Reading a series of nanobody variants against a DUF2642 domain-containing protein

The target is a DUF2642 domain-containing protein: MYQQHPSQVSPAQINPSQVQTVSLVDPYVVEALRRLIGCYVCFETTRGRIVGTIIDVKPDHVLLQTHKHQVCVRIAEIVWTMPL

The starting nanobody, numbered sequentially along its chain, is: EVQLVESGGGLVQPGGSLRLSCAASGRALSDYFNAWYRQAPGKGRELVAGINVDGGTYYADSVKGRFTISRDNAKNTLYLQMNSLRPEDTAVYYCVAQYLPDEDYPYTPRSGQKYWGQGTLVTVSS

The predicted pose of the binder on its target:
Amino acid sequence: MYQQHPSQVSPAQINPSQVQTVSLVDPYVVEALRRLIGCYVCFETTRGRIVGTIIDVKPDHVLLQTHKHQVCVRIAEIVWTMPL
Amino acid sequence: EVQLVESGGGLVQPGGSLRLSCAASGRALSDYFNAWYRQAPGKGRELVAGINVDGGTYYADSVKGRFTISRDNAKNTLYLQMNSLRPEDTAVYYCVAQYLPDEDYPYTPRSGQKYWGQGTLVTVSS
């Protein structure tokens, strides 16, 4: 005599209606960038360099303050960061 | 060179309001990116609000709709109007002026330099 746990779902039973959208977020990169909020930095991006002060960090982008603009920089496009 | 002095901090009940002031001398605030940072007990400094040279503003998500940054160029003074205050707003608030270069002159000896005030304590408690 045995009982199955009624709340468990087998991994092999993926219901197509339960497909979830996932975002690629590297929490180590995000946290490293958050520690640089307020810092003047140089980002090497896939499309060139940009310089400014980090004012906010979201899971997928950084807000970078330049002289006149708040620039949204996609984290996925950042190759490296140099605090200046 | 710019010197910053904050005032207006104090004890306030939740839901209350305060206006912080930051008087600048030496240089005009309108030459800088101006910001309010805060540091809660046991935490690092966080950017709360900013105003750029053209008057564009930024607010952290935690304060949007409750806080308003403004600058009076004639008085050379930066303000933070804080409404609907919450206990989690308790912190030392710092005025900051940061030199950011024009897009045409990205690297100068002063690029990125920050000037800080001494801070003013805001306590929100019942």
């Amino acid at each position: 005599m045995y009982q199955q746990h009624p709340s468990q779902v087998s991994p092999a039973q993926i219901n197509p209606s339960q497909v979830q959208t996932v975002s690629l977020v590297d929490p180590y990169v995000v946290e490293a960038l958050r520690r640089l909020i307020g810092c003047y930095v140089c980002f090497e991006t896939t499309r060139g360099r940009i310089v400014g002060t980090i004012i906010d960090v979201k899971p997928d982008h950084v807000l970078l303050q330049t002289h006149k603009h708040q620039v949204c920089v996609r984290i996925a496009e950042i190759v490296w960061t140099m605090p200046l | 060179e710019v010197q910053l002095v904050e005032s207006g901090g104090g004890l306030v009940q939740p839901g209350g309001s305060l206006r912080l002031s930051c008087a600048a001398s030496g240089r005009a605030l309108s030459d800088y990116f101006n910001a309010w940072y805060r540091q809660a007990p046991g935490k690092g400094r966080e950017l709360v609000a900013g105003i750029n040279v053209d008057g564009g503003t930024y607010y952290a998500d935690s304060v949007k709709g409750r806080f308003t940054i403004s600058r009076d160029n004639a008085k050379n003074t930066l303000y933070l109007q804080m409404n609907s205050l919450r206990p989690e707003d308790t912190a030392v608030y710092y005025c900051v002026a940061q030199y950011l270069p024009d897009e045409d002159y990205p690297y100068t000896p002063r690029s990125g330099q920050k000037y800080w005030g001494q801070g003013t304590l805001v306590t929100v408690s019942s």

All structures and binding changes here are computational predictions, not laboratory observations.

Trial 1 changes the binder's Phe33 to His in CDR1 and Glu103 to Asn in CDR3. The model suggests that affinity stays about where it was. His33 keeps the contact with target Gln65 but loses Ile55, and Asn103 drops the hydrogen bond to target His69. New framework contacts with target Ile37 and Gly38 may compensate. The starting design remains the current lead.

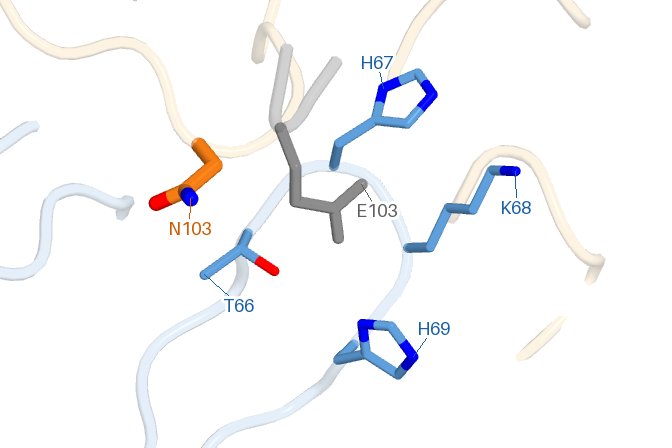
Glu103 to Asn, with the old side chain gray, the new one orange and target Thr66 through His69 blue. These views use one predicted model apiece and draw its polar contacts as dashes; a bond that most other predictions lack is treated as absent in the text.

Trial 2 pairs Glu103 to Gln with Ser111 to Glu, both in CDR3, and the computed verdict is detrimental. The variant cannot be placed reliably on the target. Ser111 rests against target Tyr40 in the current lead, so a longer, charged side chain may fit poorly there.

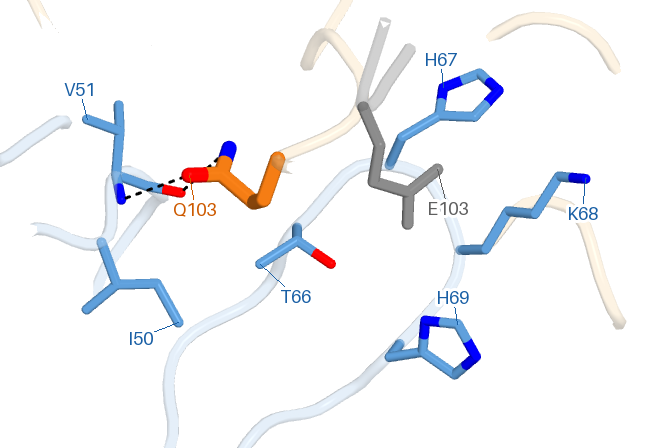
Glu103 to Gln, with target Ile50, Val51 and Thr66 through His69.

Trial 3 changes Tyr58 to Arg in CDR2 and Leu100 to Ile in CDR3. One would expect weaker binding. Tyr58 lies against target Ile55 and Leu63 and hydrogen-bonds to Asp56, while Leu100 touches target Tyr40, Gln65 and Thr66. The new pose is uncertain, but losing the ring or moving the branch point could spoil either fit.

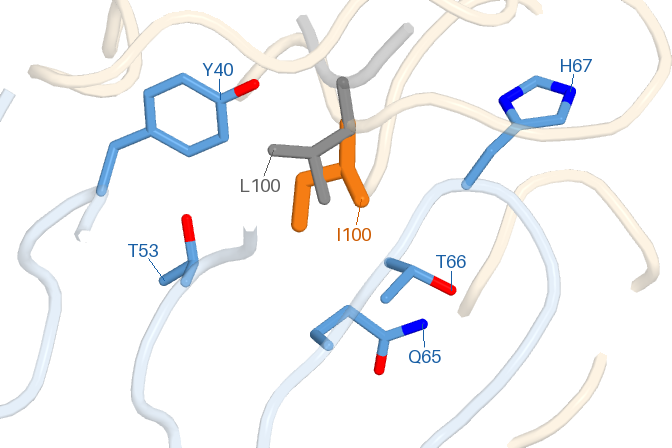
Leu100 to Ile, overlaid on the earlier pose, with target Tyr40, Thr53 and Gln65.

Trial 4 makes Gly112 to Pro and Lys114 to Arg in CDR3, and predicted affinity falls. Lys114 donates a hydrogen bond to the backbone of target Gly38. No dependable pose emerges; bulkier arginine might disturb that bond, or proline might restrict a backbone that needs glycine's freedom.

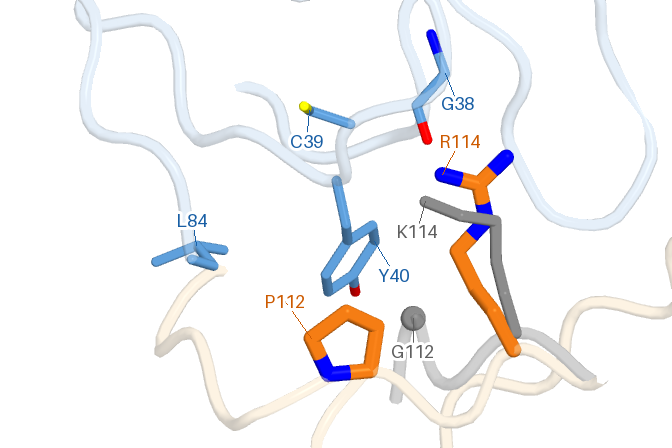
Gly112 to Pro and Lys114 to Arg, overlaid on the earlier pose, with target Gly38, Tyr40 and Leu84.

Trial 5, Gln98 to Leu with Glu103 to Tyr in CDR3, is modelled as harmful. Gln98 hydrogen-bonds to target Thr53, which leucine's side chain cannot do. That is a plausible cost, though the variant's placement is unresolved and the tyrosine may contribute.

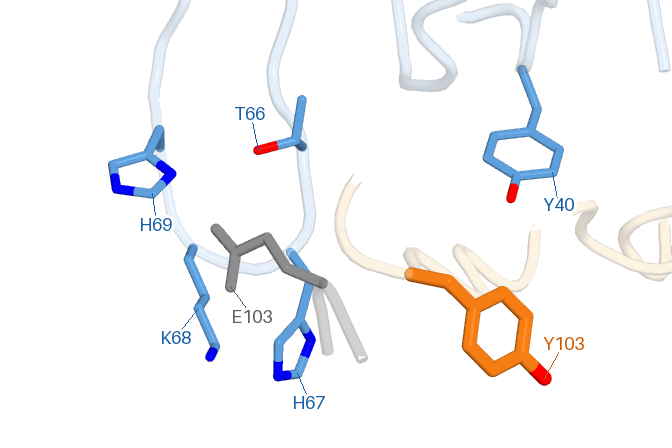
Glu103 to Tyr, with target Tyr40 and Thr66 through His69.

Trial 6 changes Tyr107 to Pro and Gln113 to Glu in CDR3, and the variant is expected to bind far more tightly. Position 107 gives up its packing against target Val51 and Leu84, and position 113 has no stable contact before or after. Elsewhere, binder Leu47 reaches target Ile37, and binder Thr57 gains a backbone hydrogen bond to target Gln70. Proline may reshape the loop and let the nanobody sit better. This variant becomes the current lead.

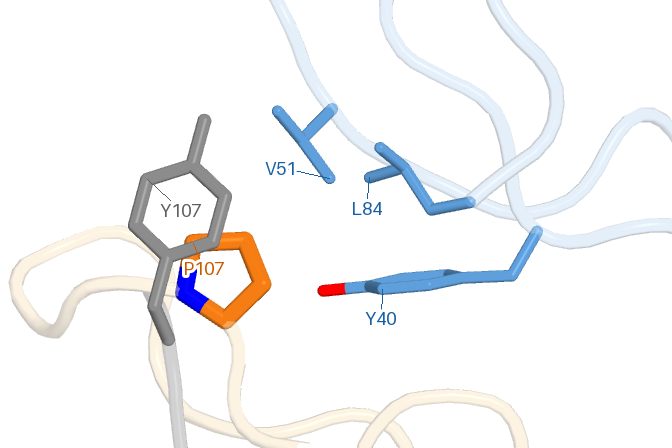
Tyr107 to Pro, with target Tyr40, Val51 and Leu84.

Trial 7 combines Asp54 to Glu in CDR2 with Leu100 to Tyr, leaving modelled affinity much lower. Asp54 only grazes target Lys68, whereas Leu100 nestles against target Tyr40 and Gln65. Without a trustworthy pose, crowding by the larger ring is only a guess.

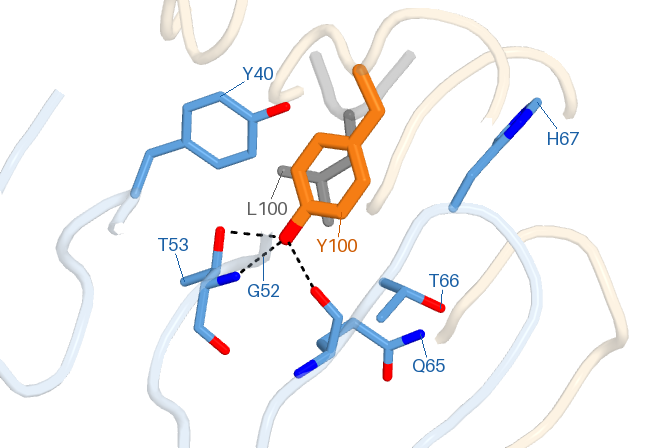
Leu100 to Tyr, with target Tyr40, Thr53 and Gln65 through His67.

Trial 8 changes Asp54 to Ala and, in CDR3, Asp102 to Ala. The predicted effect is strongly beneficial. Ala54 now settles against target Lys68, and Ala102 keeps aspartate's contact with target His67. A methyl group may suit these spots because it packs without the cost of stripping water from a carboxylate, even beside a basic residue. Both changes join the current lead, their separate shares unknown.

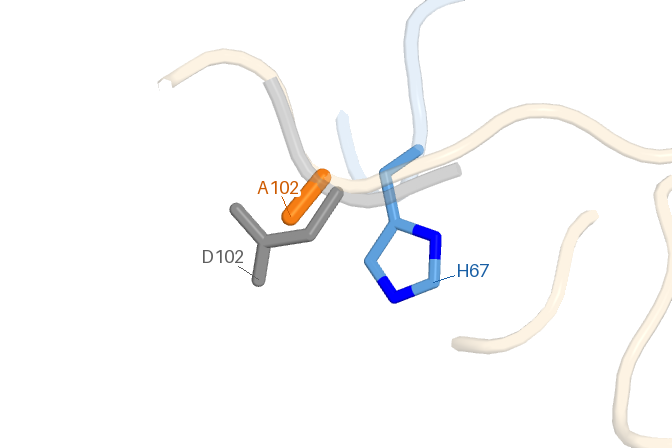
Asp102 to Ala, with target His67.

Trial 9 returns Ala102 to Asp and changes Gly112 to Asn. One would expect much weaker binding. The charge comes back at the position touching target His67, and a side chain appears where glycine just brushes target Tyr40. Either could be responsible, and the model settles on no clear pose.

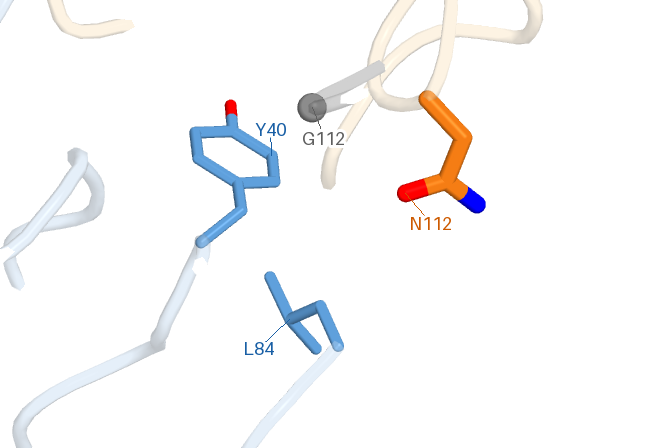
Gly112 to Asn, with target Tyr40 and Leu84.

Trial 10 pairs Gly112 to Asn with Tyr105 to Glu, also in CDR3, and the model suggests a large drop in affinity. Asn112 packs against target Tyr40 and hydrogen-bonds to the backbone of Leu84, while position 105 has no lasting contact in either form. However, binder Leu47 loses target Ile37, and binder Glu103 stops packing against target Thr66. New local contacts need not improve the whole interface.

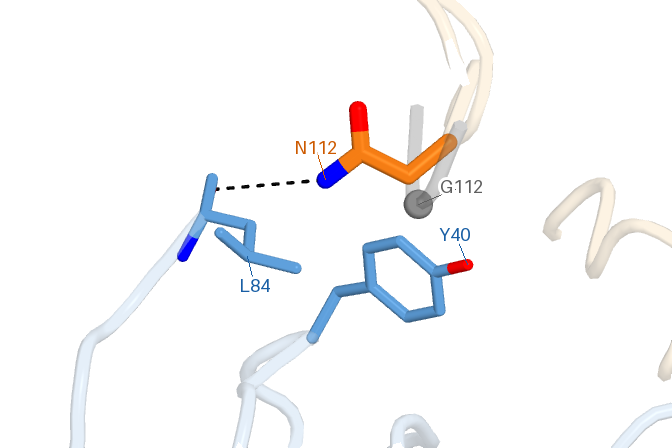
Gly112 to Asn in this variant, with target Tyr40 and Leu84.

Trial 11, Phe33 to Val with Glu103 to Ser, is computed to be very detrimental. Val33 touches target Gln65 but not Ile55, Ser103 loses glutamate's hydrogen bond to target Thr66, and binder Tyr58 loses its bond to target Asp56. Position 33 also lost Ile55 in the neutral first trial, so that loss alone seems an insufficient explanation.

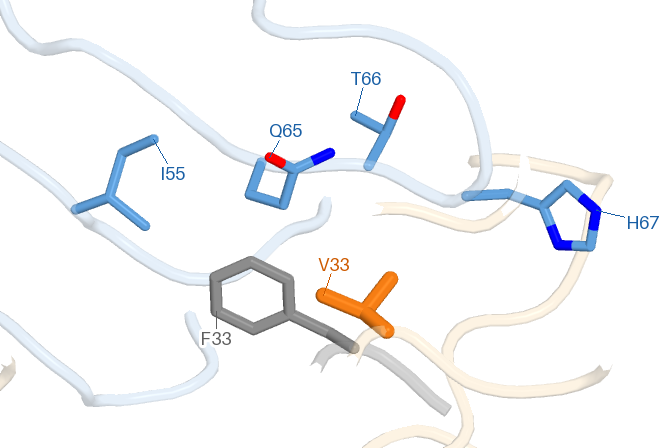
Phe33 to Val, with target Ile55 and Gln65 through His67.

Trial 12 changes Asn52 to Lys in CDR2 and Gln98 to Tyr, and far looser binding is expected. Asn52 sits against target Gln65, and Gln98 now hydrogen-bonds to both target Thr53 and the Gly38 backbone. The larger replacements may not fit, although their positions cannot be predicted with confidence.

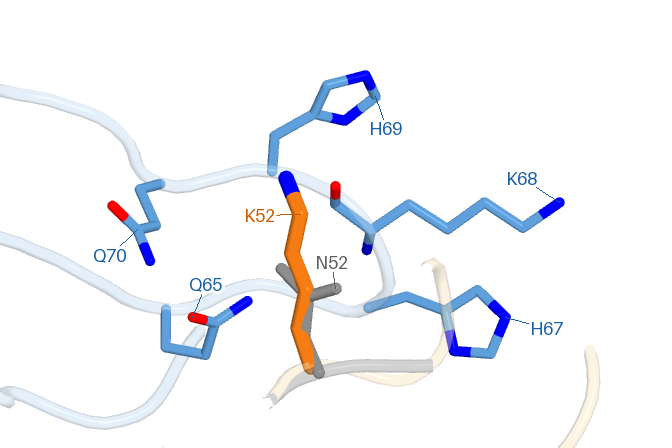
Asn52 to Lys, overlaid on the earlier pose, with target Gln65 and His67 through Gln70.

Trial 13 makes Leu100 to Ser and Pro107 to Phe, leaving predicted affinity much lower. Serine is probably too small to reproduce leucine's packing against target Tyr40, Thr53 and Gln65, and phenylalanine removes proline's constraint on the loop. There is no reliable pose to separate these explanations.

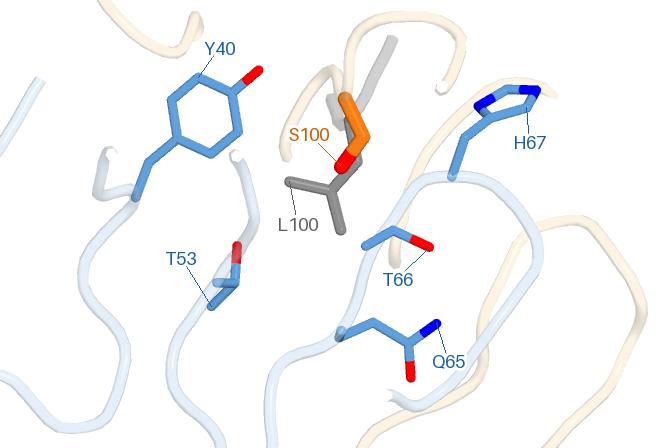
Leu100 to Ser, with target Tyr40, Thr53 and Gln65 through His67.

Trial 14 combines Glu103 to Asp with Lys114 to Gln, and the model's verdict is strongly unfavorable. The shorter Asp103 no longer holds target Thr66, and Gln114 lacks lysine's hydrogen bond to the target Gly38 backbone. Binder Leu47 also slips off target Ile37.

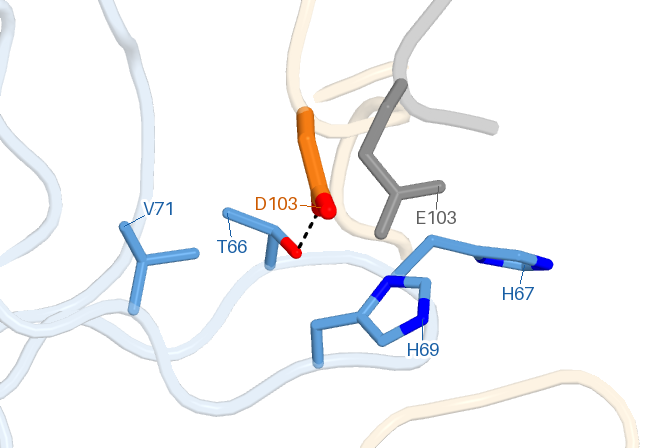
Glu103 to Asp, with the old binder overlaid on the new pose, beside target Thr66, His67, His69 and Val71.

Trial 15 combines Glu103 to Asp with Glu113 to Gln. One would expect tighter binding. Asp103 again lets go of target Thr66 and position 113 still has no stable contact, but binder Tyr105 gains packing against target Arg49, which may explain the improvement. The comparison points to Lys114 to Gln as the likelier cost in trial 14. This variant becomes the current lead.

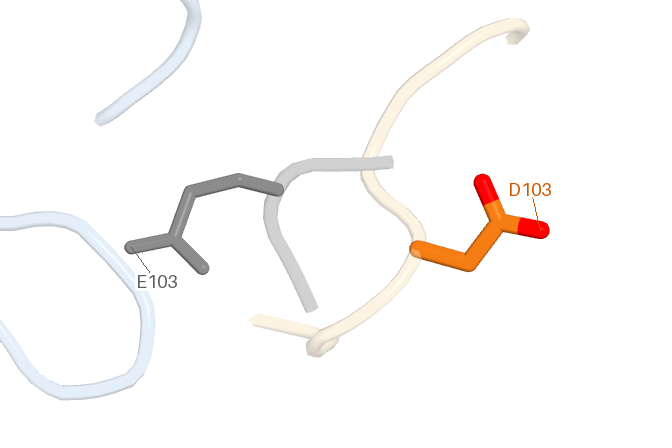
Glu103 to Asp, with the old binder overlaid on the new pose and no target residue near enough to draw.

Trial 16 changes Asn52 to Asp and Gly55 to Asp in CDR2, and modelled affinity falls sharply. Asn52 touches target Gln65, while Gly55 has no consistent partner. The variant's pose is unclear; the added charges may be costly to bury, or the loop may need its glycine.

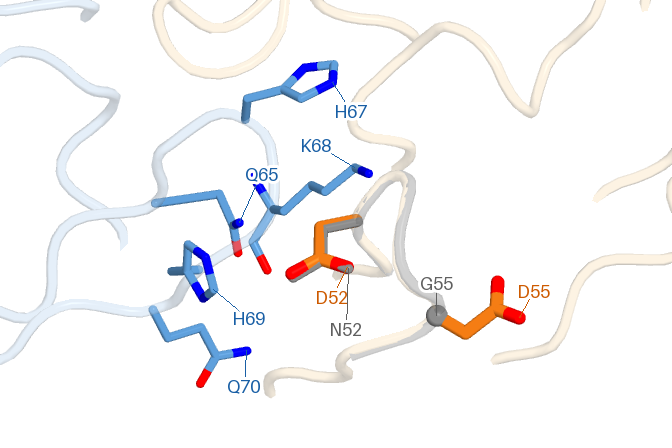
Asn52 to Asp and Gly55 to Asp, overlaid on the earlier pose, with target Gln65 and His67 through Gln70.

The best design overall comes from trial 15 and is predicted to bind far better than the start. It carries Asp54 to Ala, Asp102 to Ala, Glu103 to Asp and Tyr107 to Pro, with position 113 back at glutamine.

Its sequence is: EVQLVESGGGLVQPGGSLRLSCAASGRALSDYFNAWYRQAPGKGRELVAGINVAGGTYYADSVKGRFTISRDNAKNTLYLQMNSLRPEDTAVYYCVAQYLPADDYPPTPRSGQKYWGQGTLVTVSS

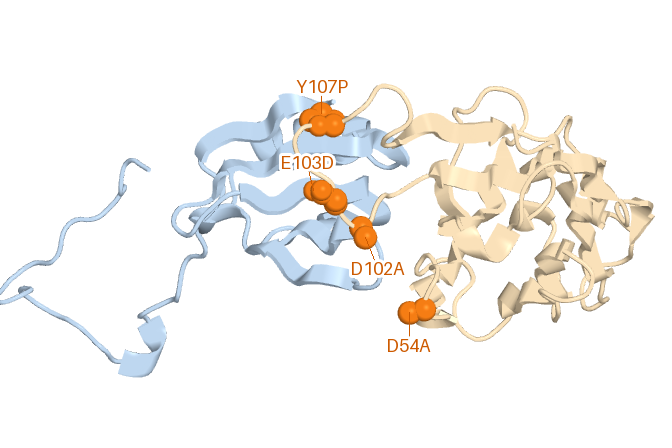
The final complex, with the target pale blue, the binder pale orange and side chains that differ from the start as orange spheres.

Against this target, the predictions favor aromatic and aliphatic side chains covering the strands. Binder Phe33, Leu47 and Tyr58 gather around target Ile55, and binder Leu100 fits among target Tyr40, Thr53 and Gln65. Polar groups secure this packing: binder Tyr58 bonds to target Asp56, binder Gln98 to target Thr53, and binder Gln98 and Lys114 to the target Gly38 backbone. Framework Asp61, never varied, forms a salt bridge with target Lys58.

Beside the target's His67 and Lys68 loop, the predictions favor small, uncharged side chains at binder positions 54 and 102. They also favor keeping Pro107, which touches target Leu84 in the final model, and Gly112, while position 103 needs no direct contact. They argue against adding charge at 52 or 55, reshaping Leu100, and replacing Tyr58, Gln98 or Lys114. Because every trial makes two changes, each single-position preference remains an inference.